Here is our target, a DUF5071 domain-containing protein from Leminorella grimontii: METEWYSERNQRELNLIYPNIADNMKMLPELDKSTIQDVIAFLLALFESSHVENICYARRQLWQISPSWLEAHFLPVVETLSCLGLFDYEDDWLYRRLLEAIAHSPALLEQAIVRGEGALNLEVLEAAEDFRRYLPNGTNYFVTFLAQEDLERGK

And here is the 63-residue minibinder we start from: SYREKVEYVVSLIKYFADNEKFDLSFDEIIEKIKDILKKKGFSEGKIASLISTGILEYELRKR

The predicted pose of the binder on its target:
Amino acid sequence: METEWYSERNQRELNLIYPNIADNMKMLPELDKSTIQDVIAFLLALFESSHVENICYARRQLWQISPSWLEAHFLPVVETLSCLGLFDYEDDWLYRRLLEAIAHSPALLEQAIVRGEGALNLEVLEAAEDFRRYLPNGTNYFVTFLAQEDLERGK
Amino acid sequence: SYREKVEYVVSLIKYFADNEKFDLSFDEIIEKIKDILKKKGFSEGKIASLISTGILEYELRKR
């Protein structure tokens, strides 16, 4: 299957950075800084892909990482990669993919929203506004179905 | 709007996934939705974003 082929490639490529990391992403914070940067850079590079499977894979992997660790350490890594031209807060599609991938960390999500609120790209500003409206409700970040989910949760 | 397009994609995922007559894997559903959006004139990058967001939305609604 094409999706399995991309997943197998992504698993293999991650495991070349650090043995078995693809199945053990929760341990990422325990590794040395250069390995952490290489893993995060790989995952963020998948967001530049036009392949849904790569985008979903990277998001799922980032969701495995401790929210409190991401709050403290993630943006310094992203900013380092941005300075090297590896990530861009002015690309609205990349920005949305980032926000979705860190939505499990509300404090980190707010920090990323603040950065997008300084953008010149109006579509980035729209994304930041969308996610700011959803912050009080946790991980339901952009869709009116959040209100519907609240009602269904009460059932 | 972005939200309207995502809702359309979620409805397509539900349509193909919830209808037993199609007997499609999730990967096959994604490929069909890619073709539909391509015919509507969306760029490859926009298609990837809309579908990836739609998958997230579909998964969150199922939890």

Let's look at the site. The binder lays its third helix across a mixed surface: the target's hydrophobic V52, I55 and C56, its charged R59, R97 and E100, and its aromatic Y141, F142 and F145. Every structure here is predicted, and every binding outcome is computed from those structures rather than measured. Each design is made from the best so far, which I'll call the template.

We begin with I51K+E57M+L60S, and the result is a large predicted loss. All three positions lie in helix 3, where I51 rests against target V52, E57 against target F142 and L60 against target F145. After the edits, the binder cannot be placed reliably. Trading two hydrophobic contacts for polar side chains is a plausible cause, though we can't separate the edits.

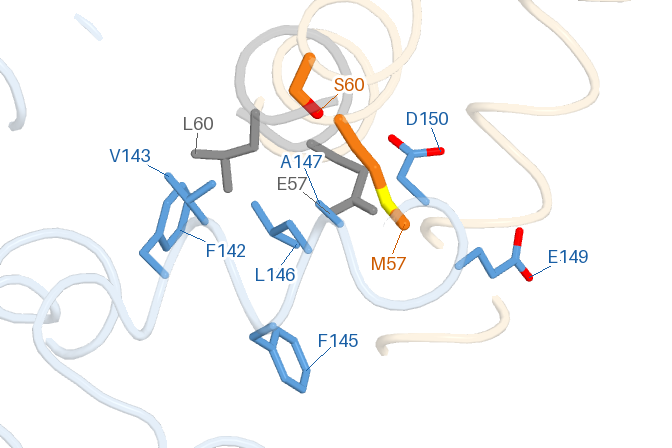
E57M and L60S near target F142, F145 and L146, with old side chains in gray, new ones in orange and target residues in blue. The close-ups each come from a single predicted structure, whose polar contacts are dashed; the discussion ignores those that don't recur across predictions.

Next is F26P, in helix 2, and predicted binding is improved. The phenylalanine has no consistent partner on the target, whereas proline meets target M1. The binder shifts, bringing its I30 against target W5 and its L56 against target F142, while its E59 gives up a salt bridge to target R60. Proline often suits the beginning of a helix, and the benefit may come as much from the repositioning as from its own contact. This becomes the template.

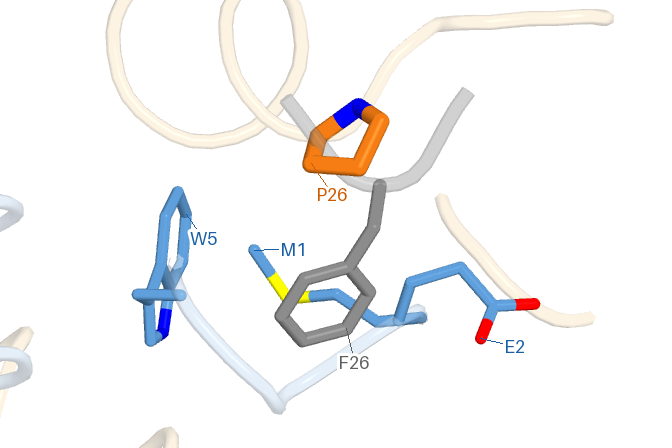
F26P with target M1, E2 and W5.

With A48K+E57A+E59Y, predicted binding is sharply reduced. In the template's third helix, A48 sits against target S50, while E57 and E59 only graze target F142 and T3, respectively. The new design has no dependable placement. A long, charged lysine may fit poorly where alanine sits, but either of the other edits could contribute.

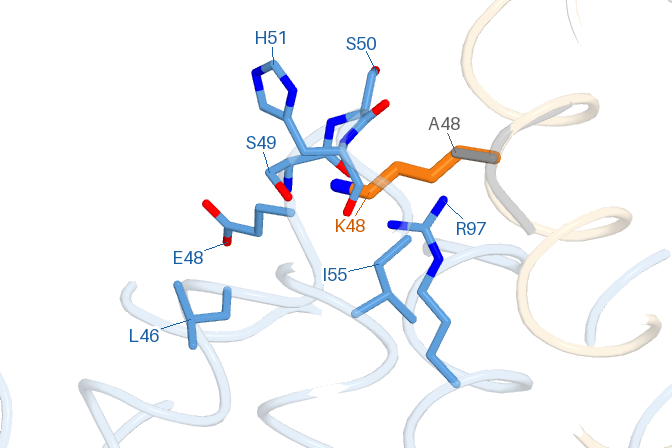
A48K, overlaid on the template's pose, near target S50, I55 and R97.

Now take I55Q, also in helix 3, which gives a large predicted loss. The binder's isoleucine nestles among target M1, W5 and C56, and glutamine keeps only M1. This patch is made of sulfur-containing and aromatic side chains, so a polar amide is probably a poor substitute for a branched hydrocarbon.

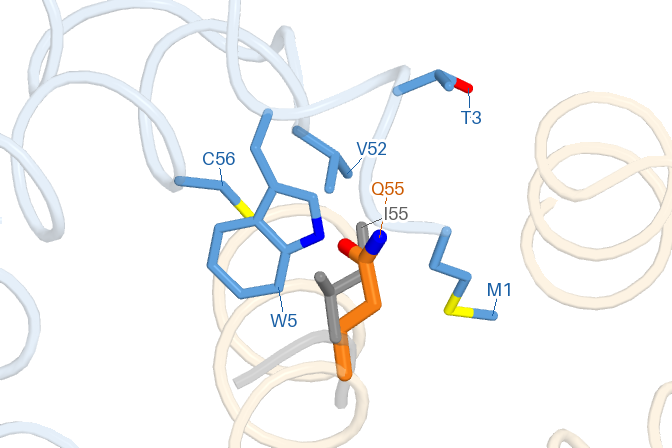
I55Q among target M1, W5 and C56.

Two turns back along the helix comes A48I, and predicted binding is reduced. Isoleucine touches target S50, just as alanine does. Elsewhere, binder S49 picks up target W93, and binder E59 regains its salt bridge to target R60. Those contacts don't explain the loss; perhaps a bulky hydrophobic group is awkward beside a small polar serine.

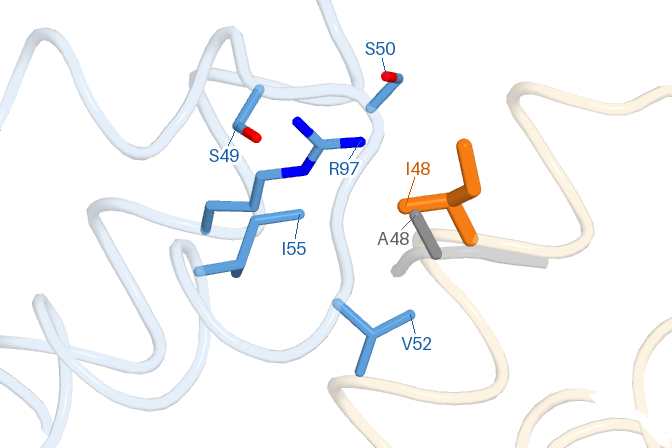
A48I beside target S49, S50 and V52.

The pair K46W+I55K brings a predicted loss. At binder position 46, early in helix 3, lysine and tryptophan both lie against target W93. Position 55, however, leaves target M1, W5 and C56 for target F145, and the binder adopts a different pose. As with glutamine, I would infer that the hydrophobic patch disfavors a polar replacement, although the tryptophan may also play a part.

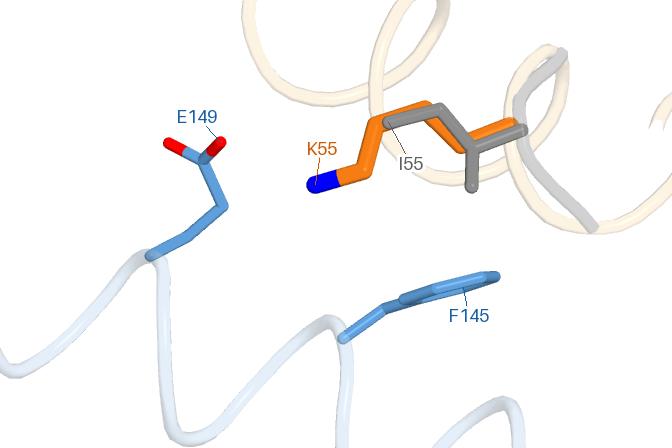
I55K near target F145 and E149, with the template binder overlaid on the new pose.

Moving to helices 1 and 2, we have R3L+I30M, and predicted binding is greatly reduced. R3 only brushes target Y141 in the template, while I30 lies against target W5 and V52. No reliable arrangement emerges for the edited pair. Flexible methionine may fill that spot less well than branched isoleucine, but the arginine's charge disappears at the same time.

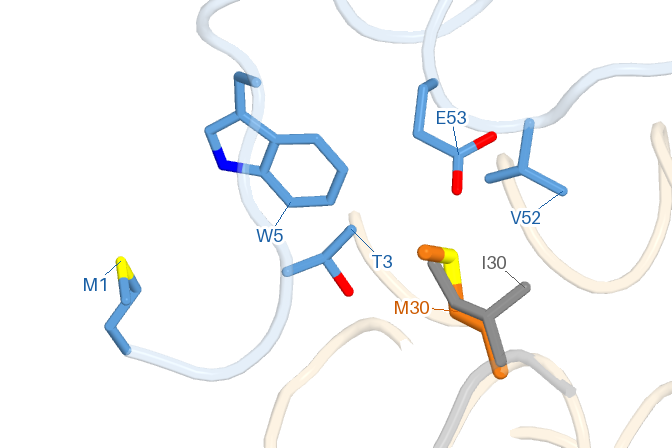
I30M with target W5, V52 and E53.

What about F16Y+T53S? It gives a predicted gain. Position 16, in helix 1, has no lasting target contact with either ring. At position 53, in helix 3, serine keeps threonine's hydrogen bond to target E100 but no longer presses against it, and binder R3 gains a contact with target D130. The hydroxyl thus seems sufficient beside that carboxylate, though we can't say which edit helps. Both join F26P in the template.

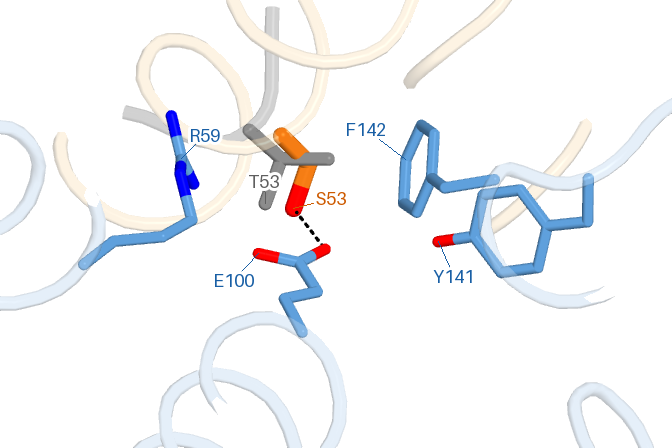
T53S with target R59, E100 and F142.

For Y2S+S52N+L60I, the outcome is a large predicted loss. In the template, Y2 of helix 1 leans on target R96. In helix 3, S52 fits against target I55 and makes a backbone hydrogen bond to target R59, while L60 sits among target W63, F142, F145 and L146. The edited binder finds no convincing position. Removing a ring, enlarging a small residue and moving a branch point could each disturb the fit.

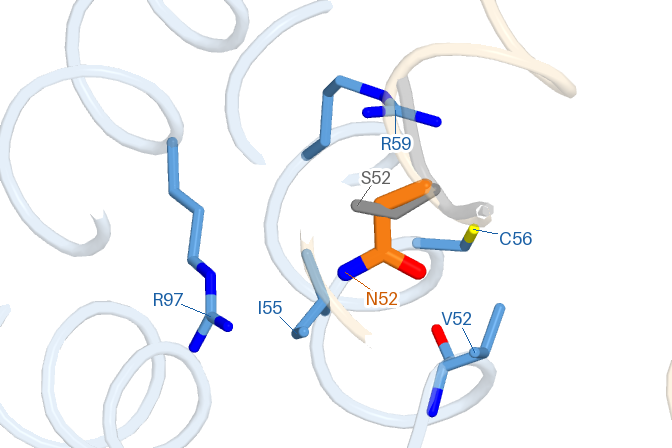
S52N, overlaid on the template's pose, near target I55, C56 and R59.

On its own, L56H reduces predicted binding greatly. This leucine, midway along helix 3, touches target R59, W63, E100 and F142. Histidine keeps R59 and W63, even hydrogen-bonding to the arginine, but loses the others. Binder L60 also leaves target F145, while binder R3 reaches it and binder E57 bonds to the backbone of target V143. The new polar bonds apparently don't repay the loss of leucine's nonpolar fit.

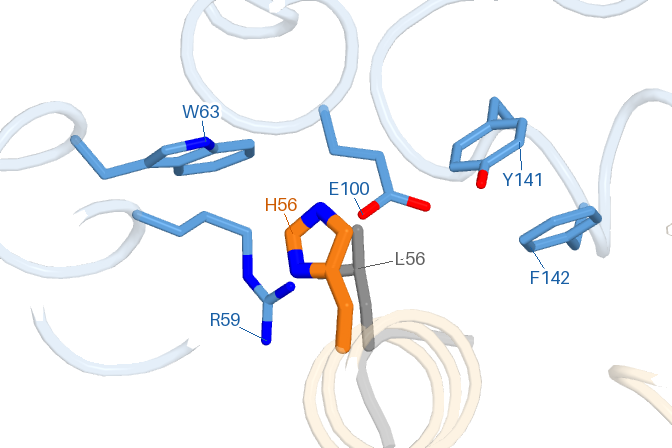
L56H among target R59, W63, E100 and F142.

We turn to D27K+E57I+R63Q, for which predicted binding is improved. In helix 2, D27 holds a negative charge near target E53; lysine removes that likely repulsion while making little direct contact. In helix 3, E57 only skims target Y141 and F142, whereas isoleucine settles against F142 and F145, a natural match for those rings. At the binder's tail, glutamine gives up arginine's contact with target F145.

The pose also shifts. Binder R3, V6 and E7, all in helix 1, now meet target F145, as binder L60 leaves it and binder L56 leaves target E100. Charge relief and hydrophobic packing are both reasonable explanations, and all three edits enter the template together.

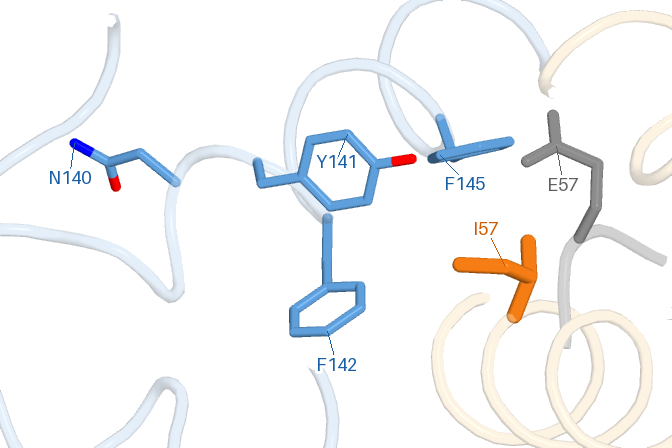
E57I beside target Y141, F142 and F145.

From there, R3F produces a large predicted loss. The arginine now hydrogen-bonds to target T144, including its backbone, and lies along T144 and F145. Phenylalanine cannot make those bonds and moves among target D130, F131, Y134 and F142. The binder also loses the contact of V6 with target F145, the salt bridge of K46 with target E123, and the hydrogen bond of S49 to the backbone of target W93. The ring's new partners seem to come at the expense of the wider interface.

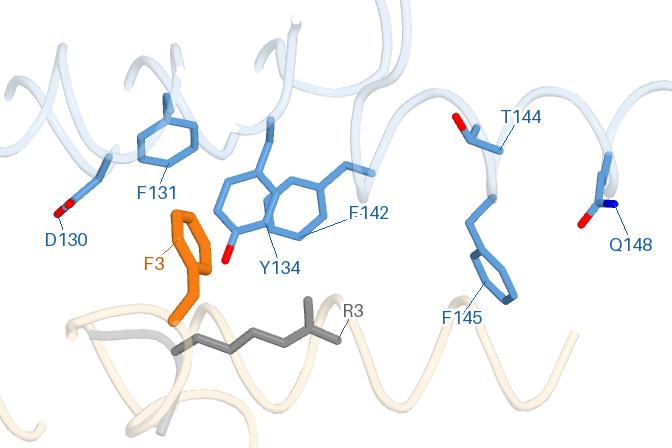
R3F with target D130, Y134, F142, T144 and F145.

With R3K+I30S, we see a large predicted loss. Lysine keeps the positive charge but exchanges the bonds to target T144 for contact with target L146 and a salt bridge to target E149. Serine at position 30 retains target V52 and loses W5. The binder shifts, and its V6, E7 and I13 lose contacts. Charge alone may not replace arginine, though shrinking I30 could matter just as much.

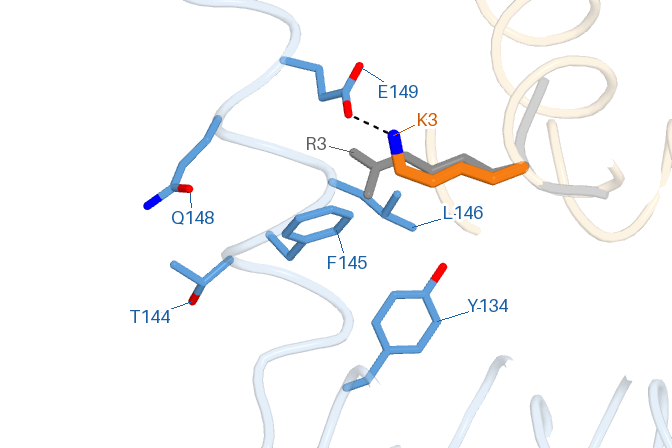
R3K near target T144, L146 and E149.

Consider I30L+L56Y, where predicted binding is strongly reduced. Leucine at position 30 keeps target W5 but loses V52. Tyrosine at position 56 has the same partners as the leucine it replaces, target R59, W63 and F142. Further away, binder I13, P26 and K46 lose their links to target W5, E4 and E123, respectively. Shape probably matters at one or both edited positions, since having the same neighbors need not mean fitting them equally well.

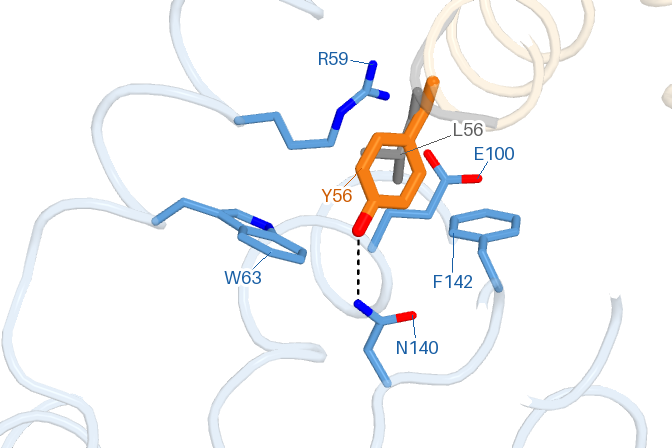
L56Y among target R59, W63 and F142.

Late in helix 3, E59V gives a predicted loss. In this template the glutamate lies against target W5 and hydrogen-bonds to it, while valine scarcely reaches target M1 and W5. Binder R3 and I57 gain contacts, but V6, E7 and I13 lose theirs. The position appears to benefit from glutamate's reach and its ability to accept a hydrogen bond.

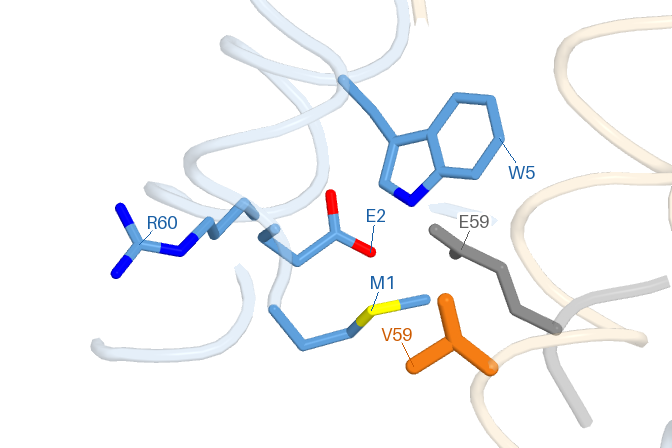
E59V with target M1, W5 and R60.

Back in helix 1, V6F leaves predicted binding greatly reduced. Valine touches target F145, and phenylalanine reaches both F142 and F145. Binder E59 recovers its salt bridge to target R60, but binder S49 loses its hydrogen bond to the backbone of target W93. These contacts hardly account for so large an effect, though the bigger ring may disturb how helix 3 sits.

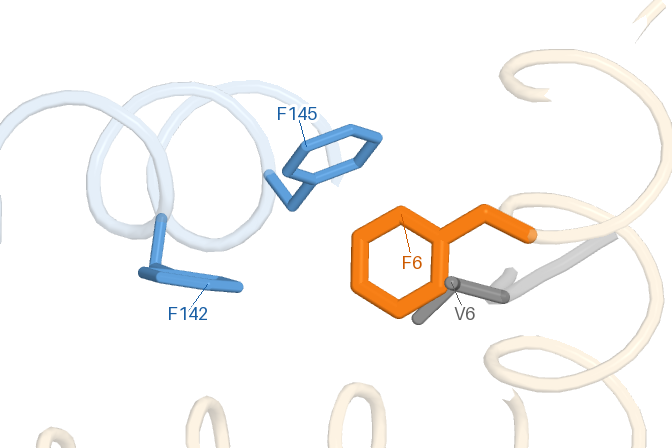
V6F beside target F142 and F145.

Near the start of helix 3, G45Y yields a predicted gain. Glycine offers only a backbone hydrogen bond to target R97. Tyrosine preserves it, sets its ring among target E48, D91, W93 and R97, and adds a hydrogen bond to D91. It seems to fill unused space with suitable chemistry, a broad ring with a polar tip. As the pose adjusts, binder Y2, P26 and A48 gain target W93, M1 and V52, respectively, while binder E7 leaves target F145 and binder I13 and P26 leave target W5. We carry this edit into the template.

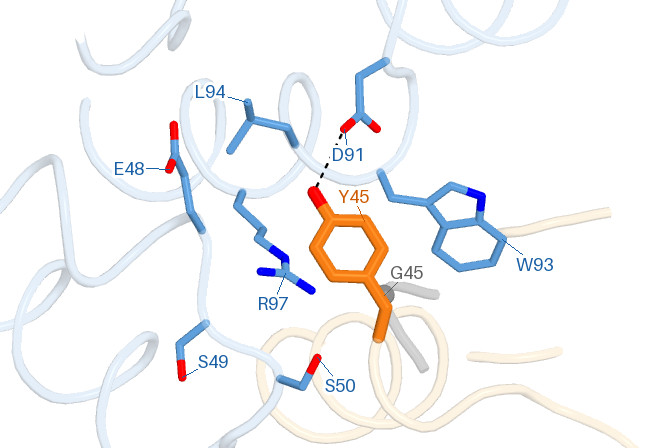
G45Y among target E48, D91, W93 and R97.

Two turns further along, S52F results in a large predicted loss. The serine lies against target I55, with its backbone hydrogen-bonded to target R59. With phenylalanine there, no trustworthy complex is predicted. The helix probably runs too close to the target to admit a ring, which would also fit the earlier loss in the design containing S52N.

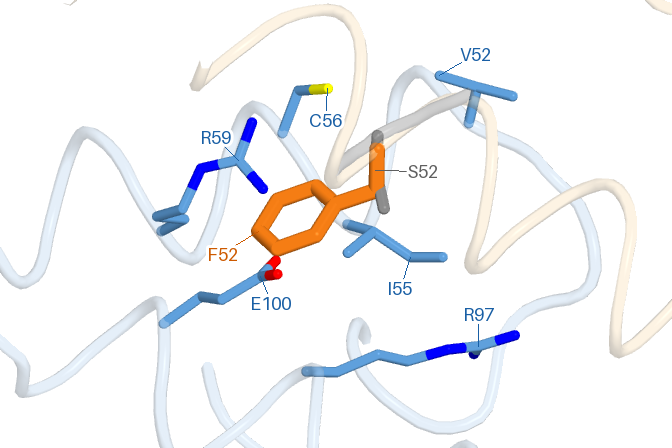
S52F, overlaid on the template's pose, near target I55, C56 and R59.

So our best design carries F16Y+F26P+D27K+G45Y+T53S+E57I+R63Q. It shows a large predicted gain over the start, and its interface is modelled with confidence.

Here is its sequence: SYREKVEYVVSLIKYYADNEKFDLSPKEIIEKIKDILKKKGFSEYKIASLISSGILIYELRKQ

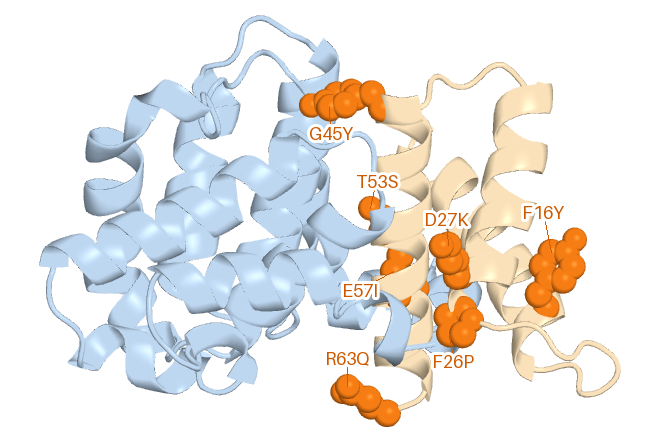
The whole final complex, with the target in pale blue, the binder in pale orange and side chains that differ from the start as orange spheres.

What, then, does this target want from a binder? The predictions favor an interface carried by helix 3. They favor tyrosine at position 45, reaching target D91 and W93, and small residues at 48 and 52, where the helix seems to approach closely. Hydroxyls at 49 and 53 supply hydrogen bonds to target R97 and E100. Aliphatic side chains cover the nonpolar surfaces: binder I51 on target V52, I55 on target M1 and W5, L56 by target W63 and F142, and I57 and L60 on target L146 and F142. Glutamate is preferred to valine at 59, although its salt bridge to target R60 also appears in several losing designs.

The other helices provide support. Here the predictions favor proline at 26 against target M1, arginine at 3 for hydrogen bonding and packing, and valine over phenylalanine at 6. Keeping isoleucine at 30 and removing the negative charge at 27 also look useful, though that evidence comes only from combined edits.

What they disfavor is polar side chains at binder position 55, polar rings at 56, and added bulk at 6, 48 or 52. A larger side chain improves predicted binding where it appears to have both room and matching chemistry, as tyrosine does at 45.